# Fitting a nanobody to UPF0235 protein AMJ72_04490

How does a binder grip a surface where charged side chains, nonpolar groups and exposed backbone lie side by side? This site on UPF0235 protein AMJ72_04490, from Pseudomonadota, poses that problem. Every structure and binding effect described here is computed rather than measured.

Target sequence: MPAWCRRDGPDLVLIVHLQPRASHDELAGIAGEALKIRIAAPPVDGKANDRLIIFLARVFDVPRSMVRLEHGASGRHKRVRVRSPRRLPPGFDWP

Starting nanobody and first lead: EVQLVESGGGVVQPGGSLRLSCAASGFTFSDYPTYWYRQAAGIERELIAYIMPGNILFYVDSVKGRFTISRDNSENTMYLQMNSLRAEDTGLYYCARSTDESTSGGIKTAVIDHWGQGTLVTVSS

Numbering runs sequentially along each chain, and all substitutions are in the nanobody.

## 1. Ile56Val

Problem: What does shortening a CDR2 side chain with Ile56Val do?

Solution: It is predicted to be tolerated, and the start remains the lead. Valine loses target Arg58 but keeps the nonpolar contacts with Leu27, Phe55 and Val59.

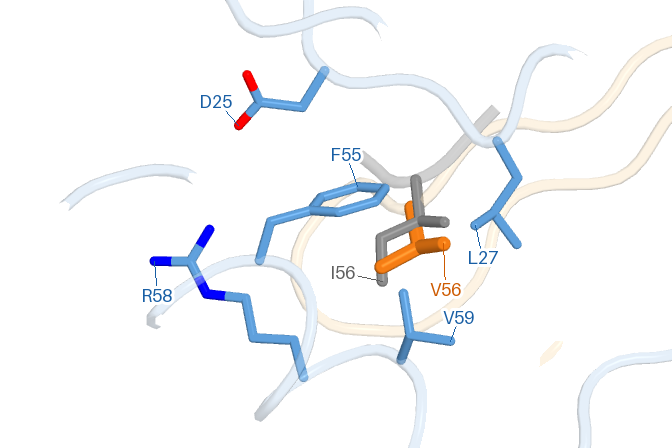
Ile56Val, old side chain gray and new orange, with target Leu27, Phe55, Arg58 and Val59 in blue. Here and below, any dashes link polar atoms that lie close in one sampled model; some don't hold up in repeat predictions, and the text doesn't count them.

## 2. Ile107Val

Problem: How does the same trim, Ile107Val, fare in CDR3?

Solution: Predicted binding is about unchanged, so isoleucine stays. Either side chain rests against target Arg87 and Leu88.

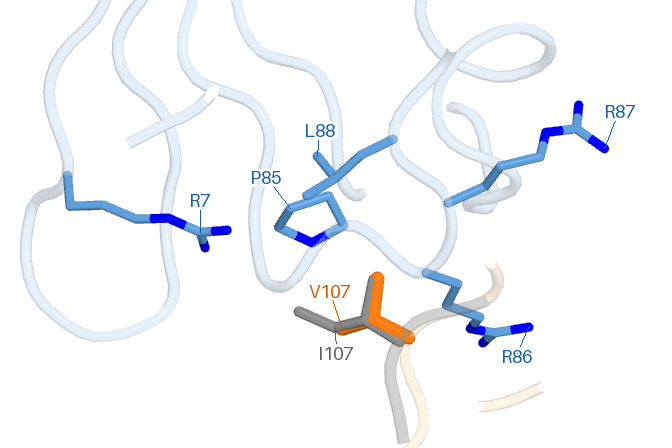
Ile107Val with target Arg86, Arg87 and Leu88.

## 3. Asp100Trp

Problem: What if Asp100Trp trades a CDR3 charge for an aromatic surface?

Solution: The design far outperforms the start in silico and becomes the current lead. A salt bridge to target Arg87 gives way to packing against it, and tryptophan's broad ring plausibly suits arginine's flat cationic group. Elsewhere, binder Ala110 gains target Pro90, while binder Met52 and Lys108 lose their holds on target Arg87 and Asp61, respectively.

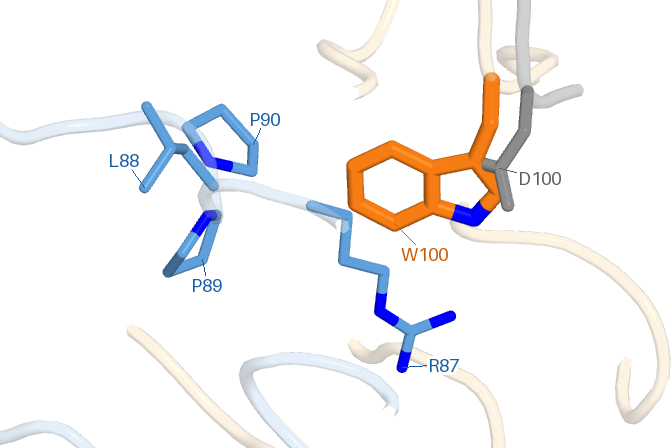
Asp100Trp with target Arg87 through Pro90.

## 4. Trp100Tyr

Problem: How does a smaller aromatic, Trp100Tyr, compare?

Solution: Predicted binding is much weaker, so tryptophan stays. Tyrosine still meets target Arg87, suggesting that the extent of the ring matters.

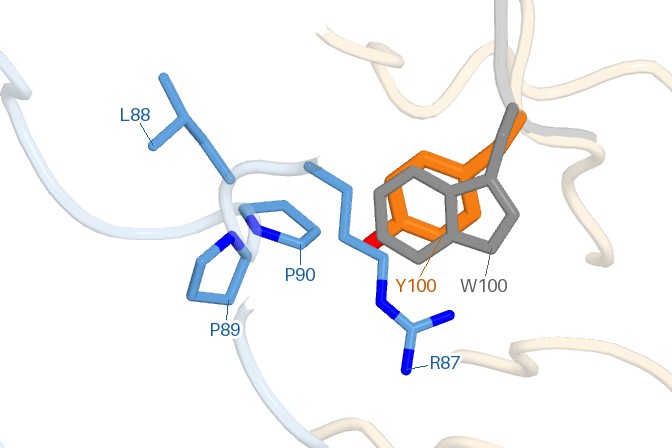
Trp100Tyr with target Arg87 through Pro90.

## 5. Trp100Gly

Problem: What happens when Trp100Gly removes this side chain?

Solution: The substitution is expected to hurt greatly and is dropped. Glycine loses the packing on target Arg87 and makes no lasting contact.

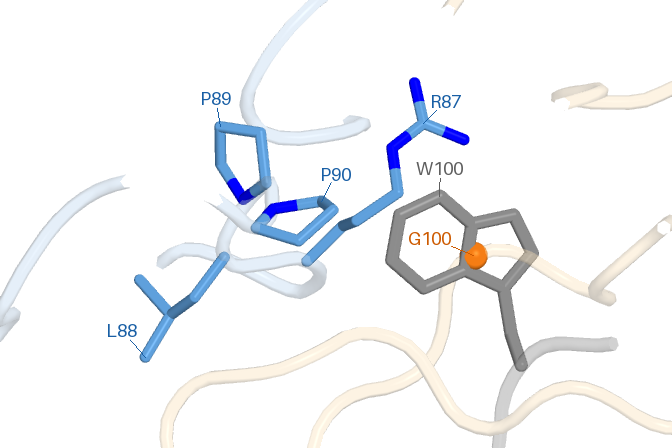
Trp100Gly with target Arg87 through Pro90.

## 6. Lys108Asp

Problem: What follows from reversing a CDR3 charge with Lys108Asp?

Solution: It is predicted to be severely damaging, so lysine stays. Despite the like charge of target Arg86 nearby, lysine lies against Arg87 and pairs its backbone with Arg86 and Leu88. The variant cannot be placed reliably, leaving the cause uncertain.

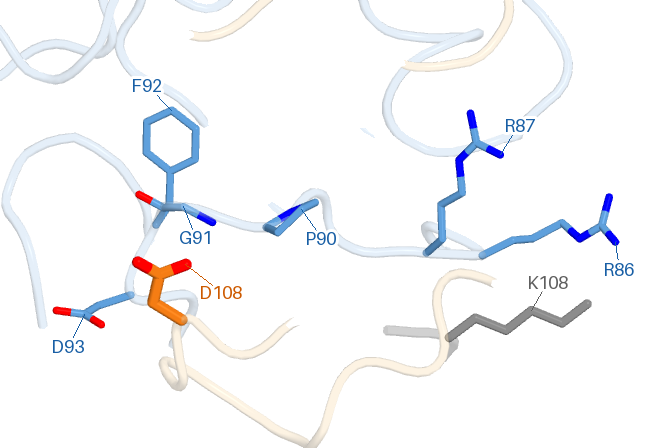
Lys108Asp overlaid on the earlier pose, with target Arg86 and Arg87.

## 7. Thr109Arg

Problem: Does a positive charge next door, Thr109Arg, matter?

Solution: The design performs about the same in silico and is not kept. Threonine only grazes target Leu88, and arginine merely brushes Leu88 and Trp94.

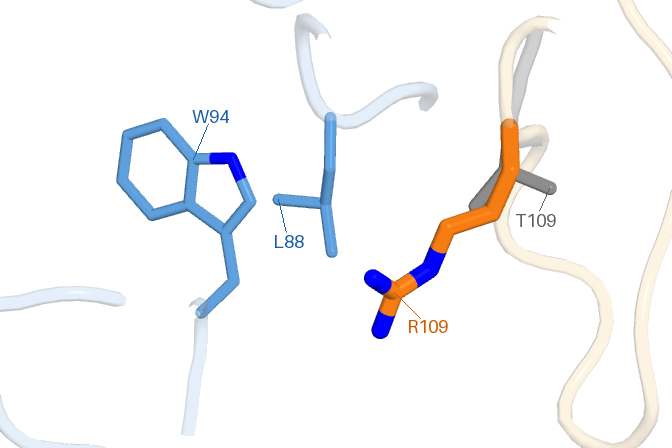
Thr109Arg with target Leu88 and Trp94.

## 8. Tyr50His

Problem: How does exchanging CDR2 rings with Tyr50His play out?

Solution: The design badly underperforms in silico, so tyrosine remains. Tyrosine presses on target Pro90 and hydrogen-bonds to its backbone. The shorter histidine may not reach, though the variant has no dependable pose to confirm this.

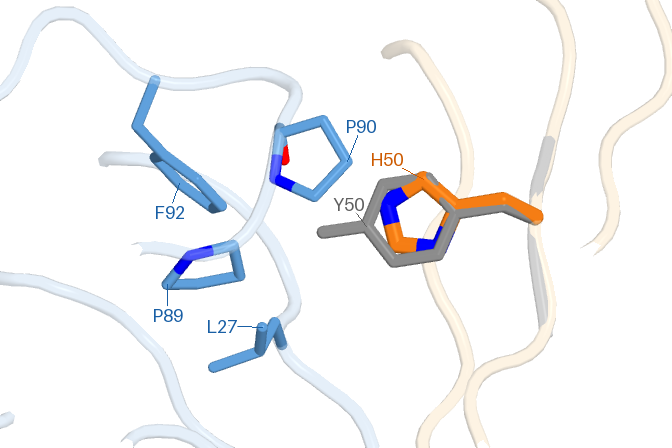
Tyr50His overlaid on the earlier pose, with target Pro89, Pro90 and Phe92.

## 9. Glu101Val

Problem: What does removing a CDR3 acid with Glu101Val do?

Solution: It is predicted to be tolerated but is not carried forward. Neither residue steadily touches the target.

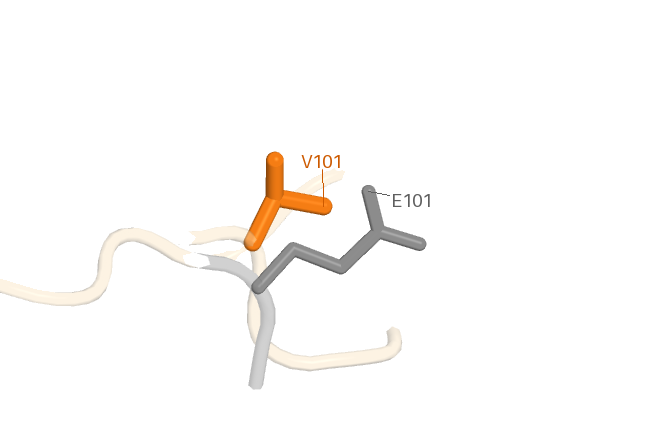
Glu101Val, with no target residue close enough to draw.

## 10. Asn55Thr

Problem: What about a polar exchange in CDR2, Asn55Thr?

Solution: Predicted binding holds level, and asparagine stays. Both residues only skim target Asp25.

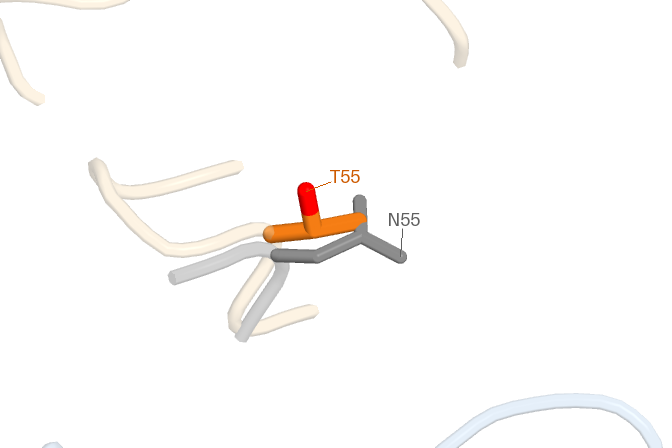
Asn55Thr, with no target residue close enough to draw.

## 11. Tyr35Met

Problem: What if Tyr35Met replaces a CDR1 ring with a flexible chain?

Solution: The design roughly matches the current lead in silico without replacing it. Tyrosine sits against target Pro90, whereas methionine hardly reaches it, so this close packing appears dispensable.

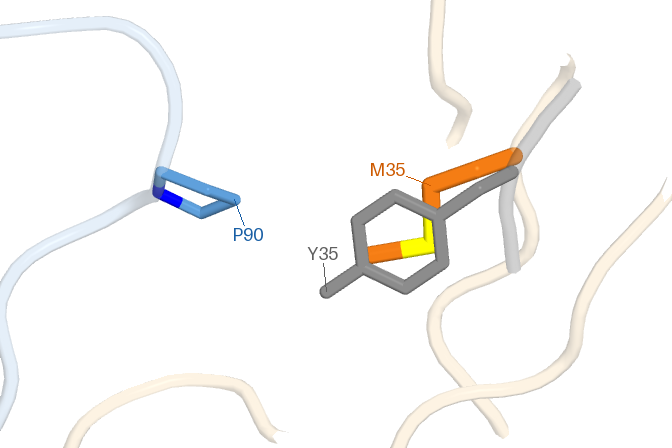
Tyr35Met with target Pro90.

## 12. Tyr35Arg

Problem: How does a charged chain, Tyr35Arg, fare here?

Solution: Predicted binding is far weaker, and tyrosine stays. The variant's placement is uncertain, but given methionine's result, charge near target Pro90 is a likelier cause than loss of the ring.

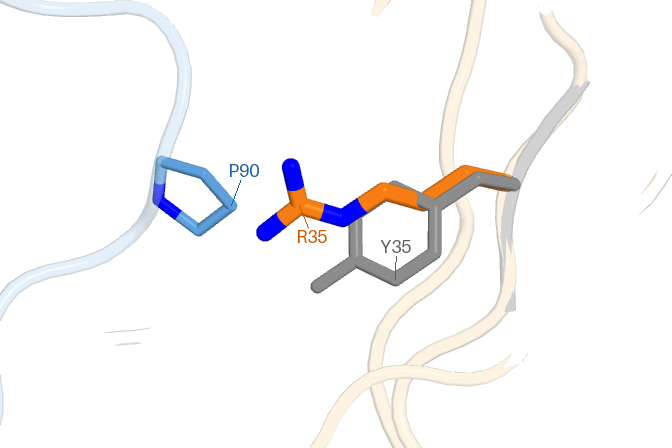
Tyr35Arg overlaid on the earlier pose, with target Pro90.

## 13. Gly54Tyr

Problem: What comes of adding a ring to CDR2 with Gly54Tyr?

Solution: The modelled interface improves, making this the current lead. Glycine scarcely meets target Arg58, while tyrosine lies against it, probably adding useful surface. Binder Leu57 also gains a backbone hydrogen bond with target Asp25, and binder Trp100 reaches target Pro89, though binder Ile56 loses target Leu27.

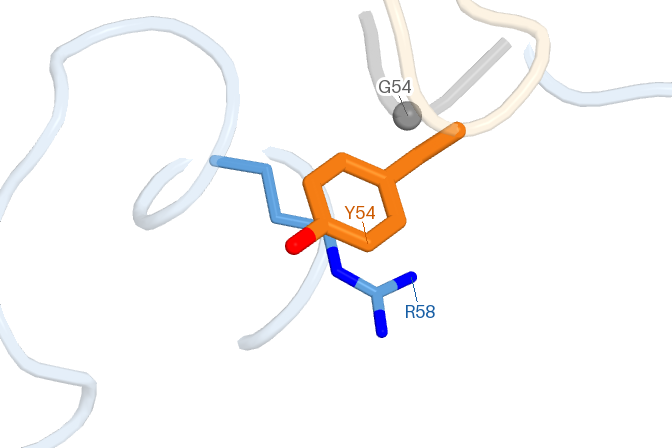
Gly54Tyr with target Arg58.

## 14. Pro33Ile

Problem: What does replacing a CDR1 proline through Pro33Ile do?

Solution: Predicted binding is stronger, and the substitution is kept. Proline makes no steady contact, whereas isoleucine reaches target Pro90, plausibly covering more of its nonpolar ring. Among other shifts, binder Phe58 gains target Leu27, and binder Trp100 trades target Pro89 for Leu88.

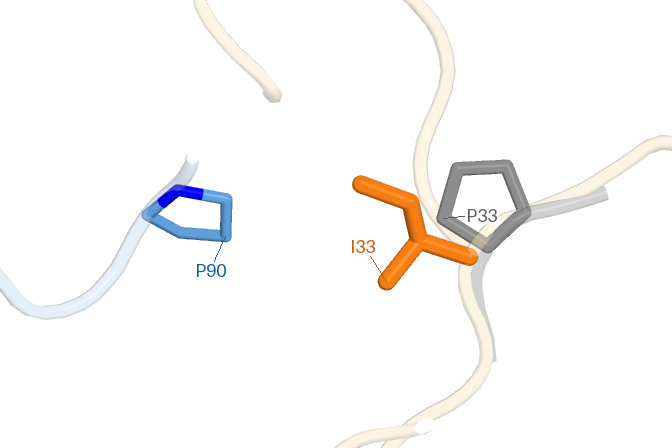
Pro33Ile with target Pro90.

## 15. Met52Gln

Problem: How does CDR2 respond to the more polar Met52Gln?

Solution: The modelled interface deteriorates sharply, so methionine remains. Methionine lightly brushes target Val59, Arg87 and Pro89, and glutamine brushes Pro89 and Pro90. Such faint contacts do not explain the loss, though an amide may be costly beside the prolines.

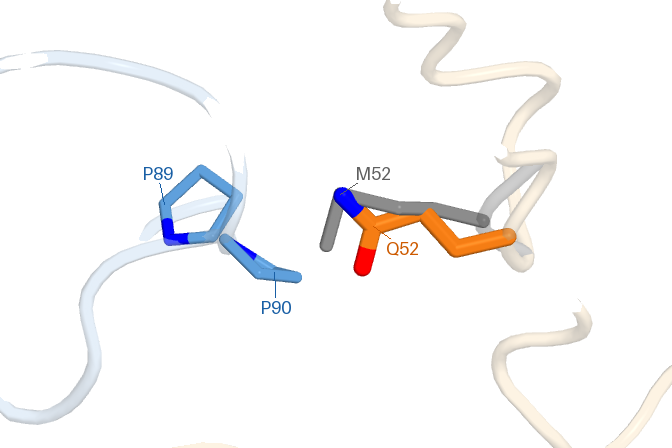
Met52Gln, the old binder overlaid on the new pose, with target Pro89 and Pro90.

## 16. Ala110Val

Problem: What does extra CDR3 bulk from Ala110Val bring?

Solution: It is expected to hurt and is dropped. Both residues contact target Pro90, but with valine, binder Ile33 no longer does, which suggests crowding.

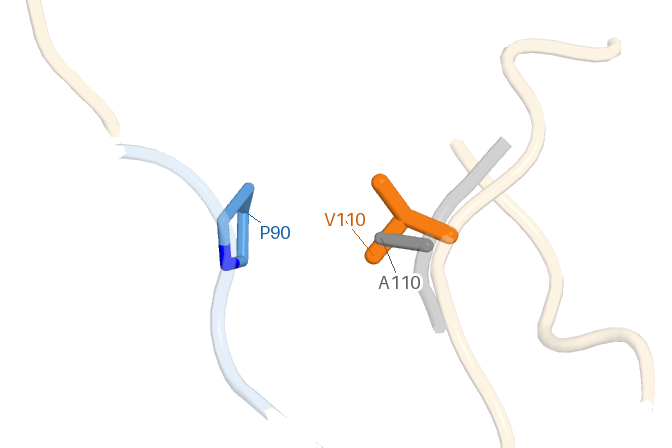
Ala110Val with target Pro90.

## 17. Leu57His

Problem: What if Leu57His puts a polar ring into CDR2?

Solution: It is predicted to be tolerated, and leucine stays. Histidine keeps the backbone bonds to target Asp25 and Leu27, adding a hydrogen bond to His24 and packing on Glu26. Binder Ile56 loses target Val59, perhaps offsetting these gains.

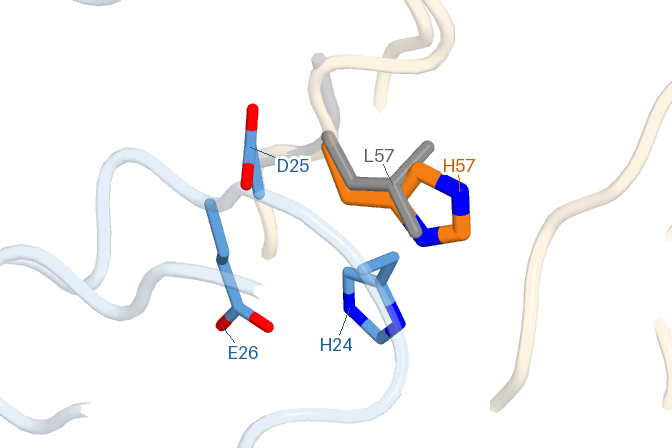
Leu57His with target His24, Asp25 and Glu26.

## 18. Trp100Tyr

Problem: How does Trp100Tyr fare with binder Tyr54 and Ile33 present?

Solution: It underperforms the current lead in silico and is not kept. Tryptophan spans target Arg87 and Leu88, but tyrosine covers only Arg87, and binder Ala110 loses target Pro90. Ring size again seems important.

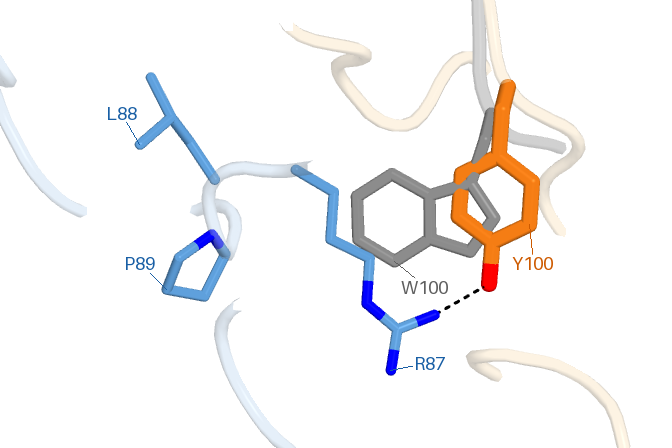
Trp100Tyr with target Arg87, Leu88 and Pro89.

## What the target wants

The best design carries Asp100Trp, Gly54Tyr and Pro33Ile. It far outperforms the start in silico, and its interface is confidently predicted.

Final sequence: EVQLVESGGGVVQPGGSLRLSCAASGFTFSDYITYWYRQAAGIERELIAYIMPYNILFYVDSVKGRFTISRDNSENTMYLQMNSLRAEDTGLYYCARSTWESTSGGIKTAVIDHWGQGTLVTVSS

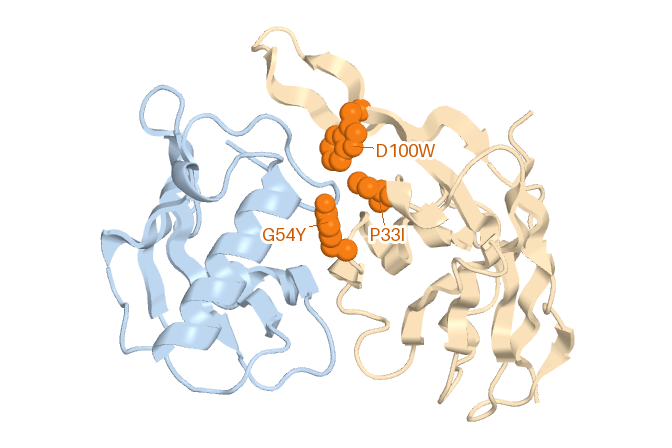
The final complex, target pale blue and binder pale orange, with side chains that differ from the start as orange spheres.

The predictions favor aromatic rings against the target's arginines: binder Trp100 on Arg87 and binder Tyr54 on Arg58. Around target Pro90 they favor uncharged packing from binder Ile33, Tyr35 or Met35, a small Ala110 and the hydrogen-bonding Tyr50.

Backbone pairing through binder Leu57 and Lys108 fastens CDR2 and CDR3 to the site. Binder Ile56, Phe58 and Ile107 supply nonpolar contacts, with valine tolerated at 56 and 107 in the starting design. Binder positions 55, 101 and 109 make little contact and accept the substitutions tried.

In the binder, the predictions argue against shrinking Trp100, enlarging Ala110, or introducing arginine at 35, histidine at 50, glutamine at 52 or aspartate at 108. Although the site is rich in arginine, aspartate is the disfavored choice at both 100 and 108, so matching opposite charges is a poor guide on its own.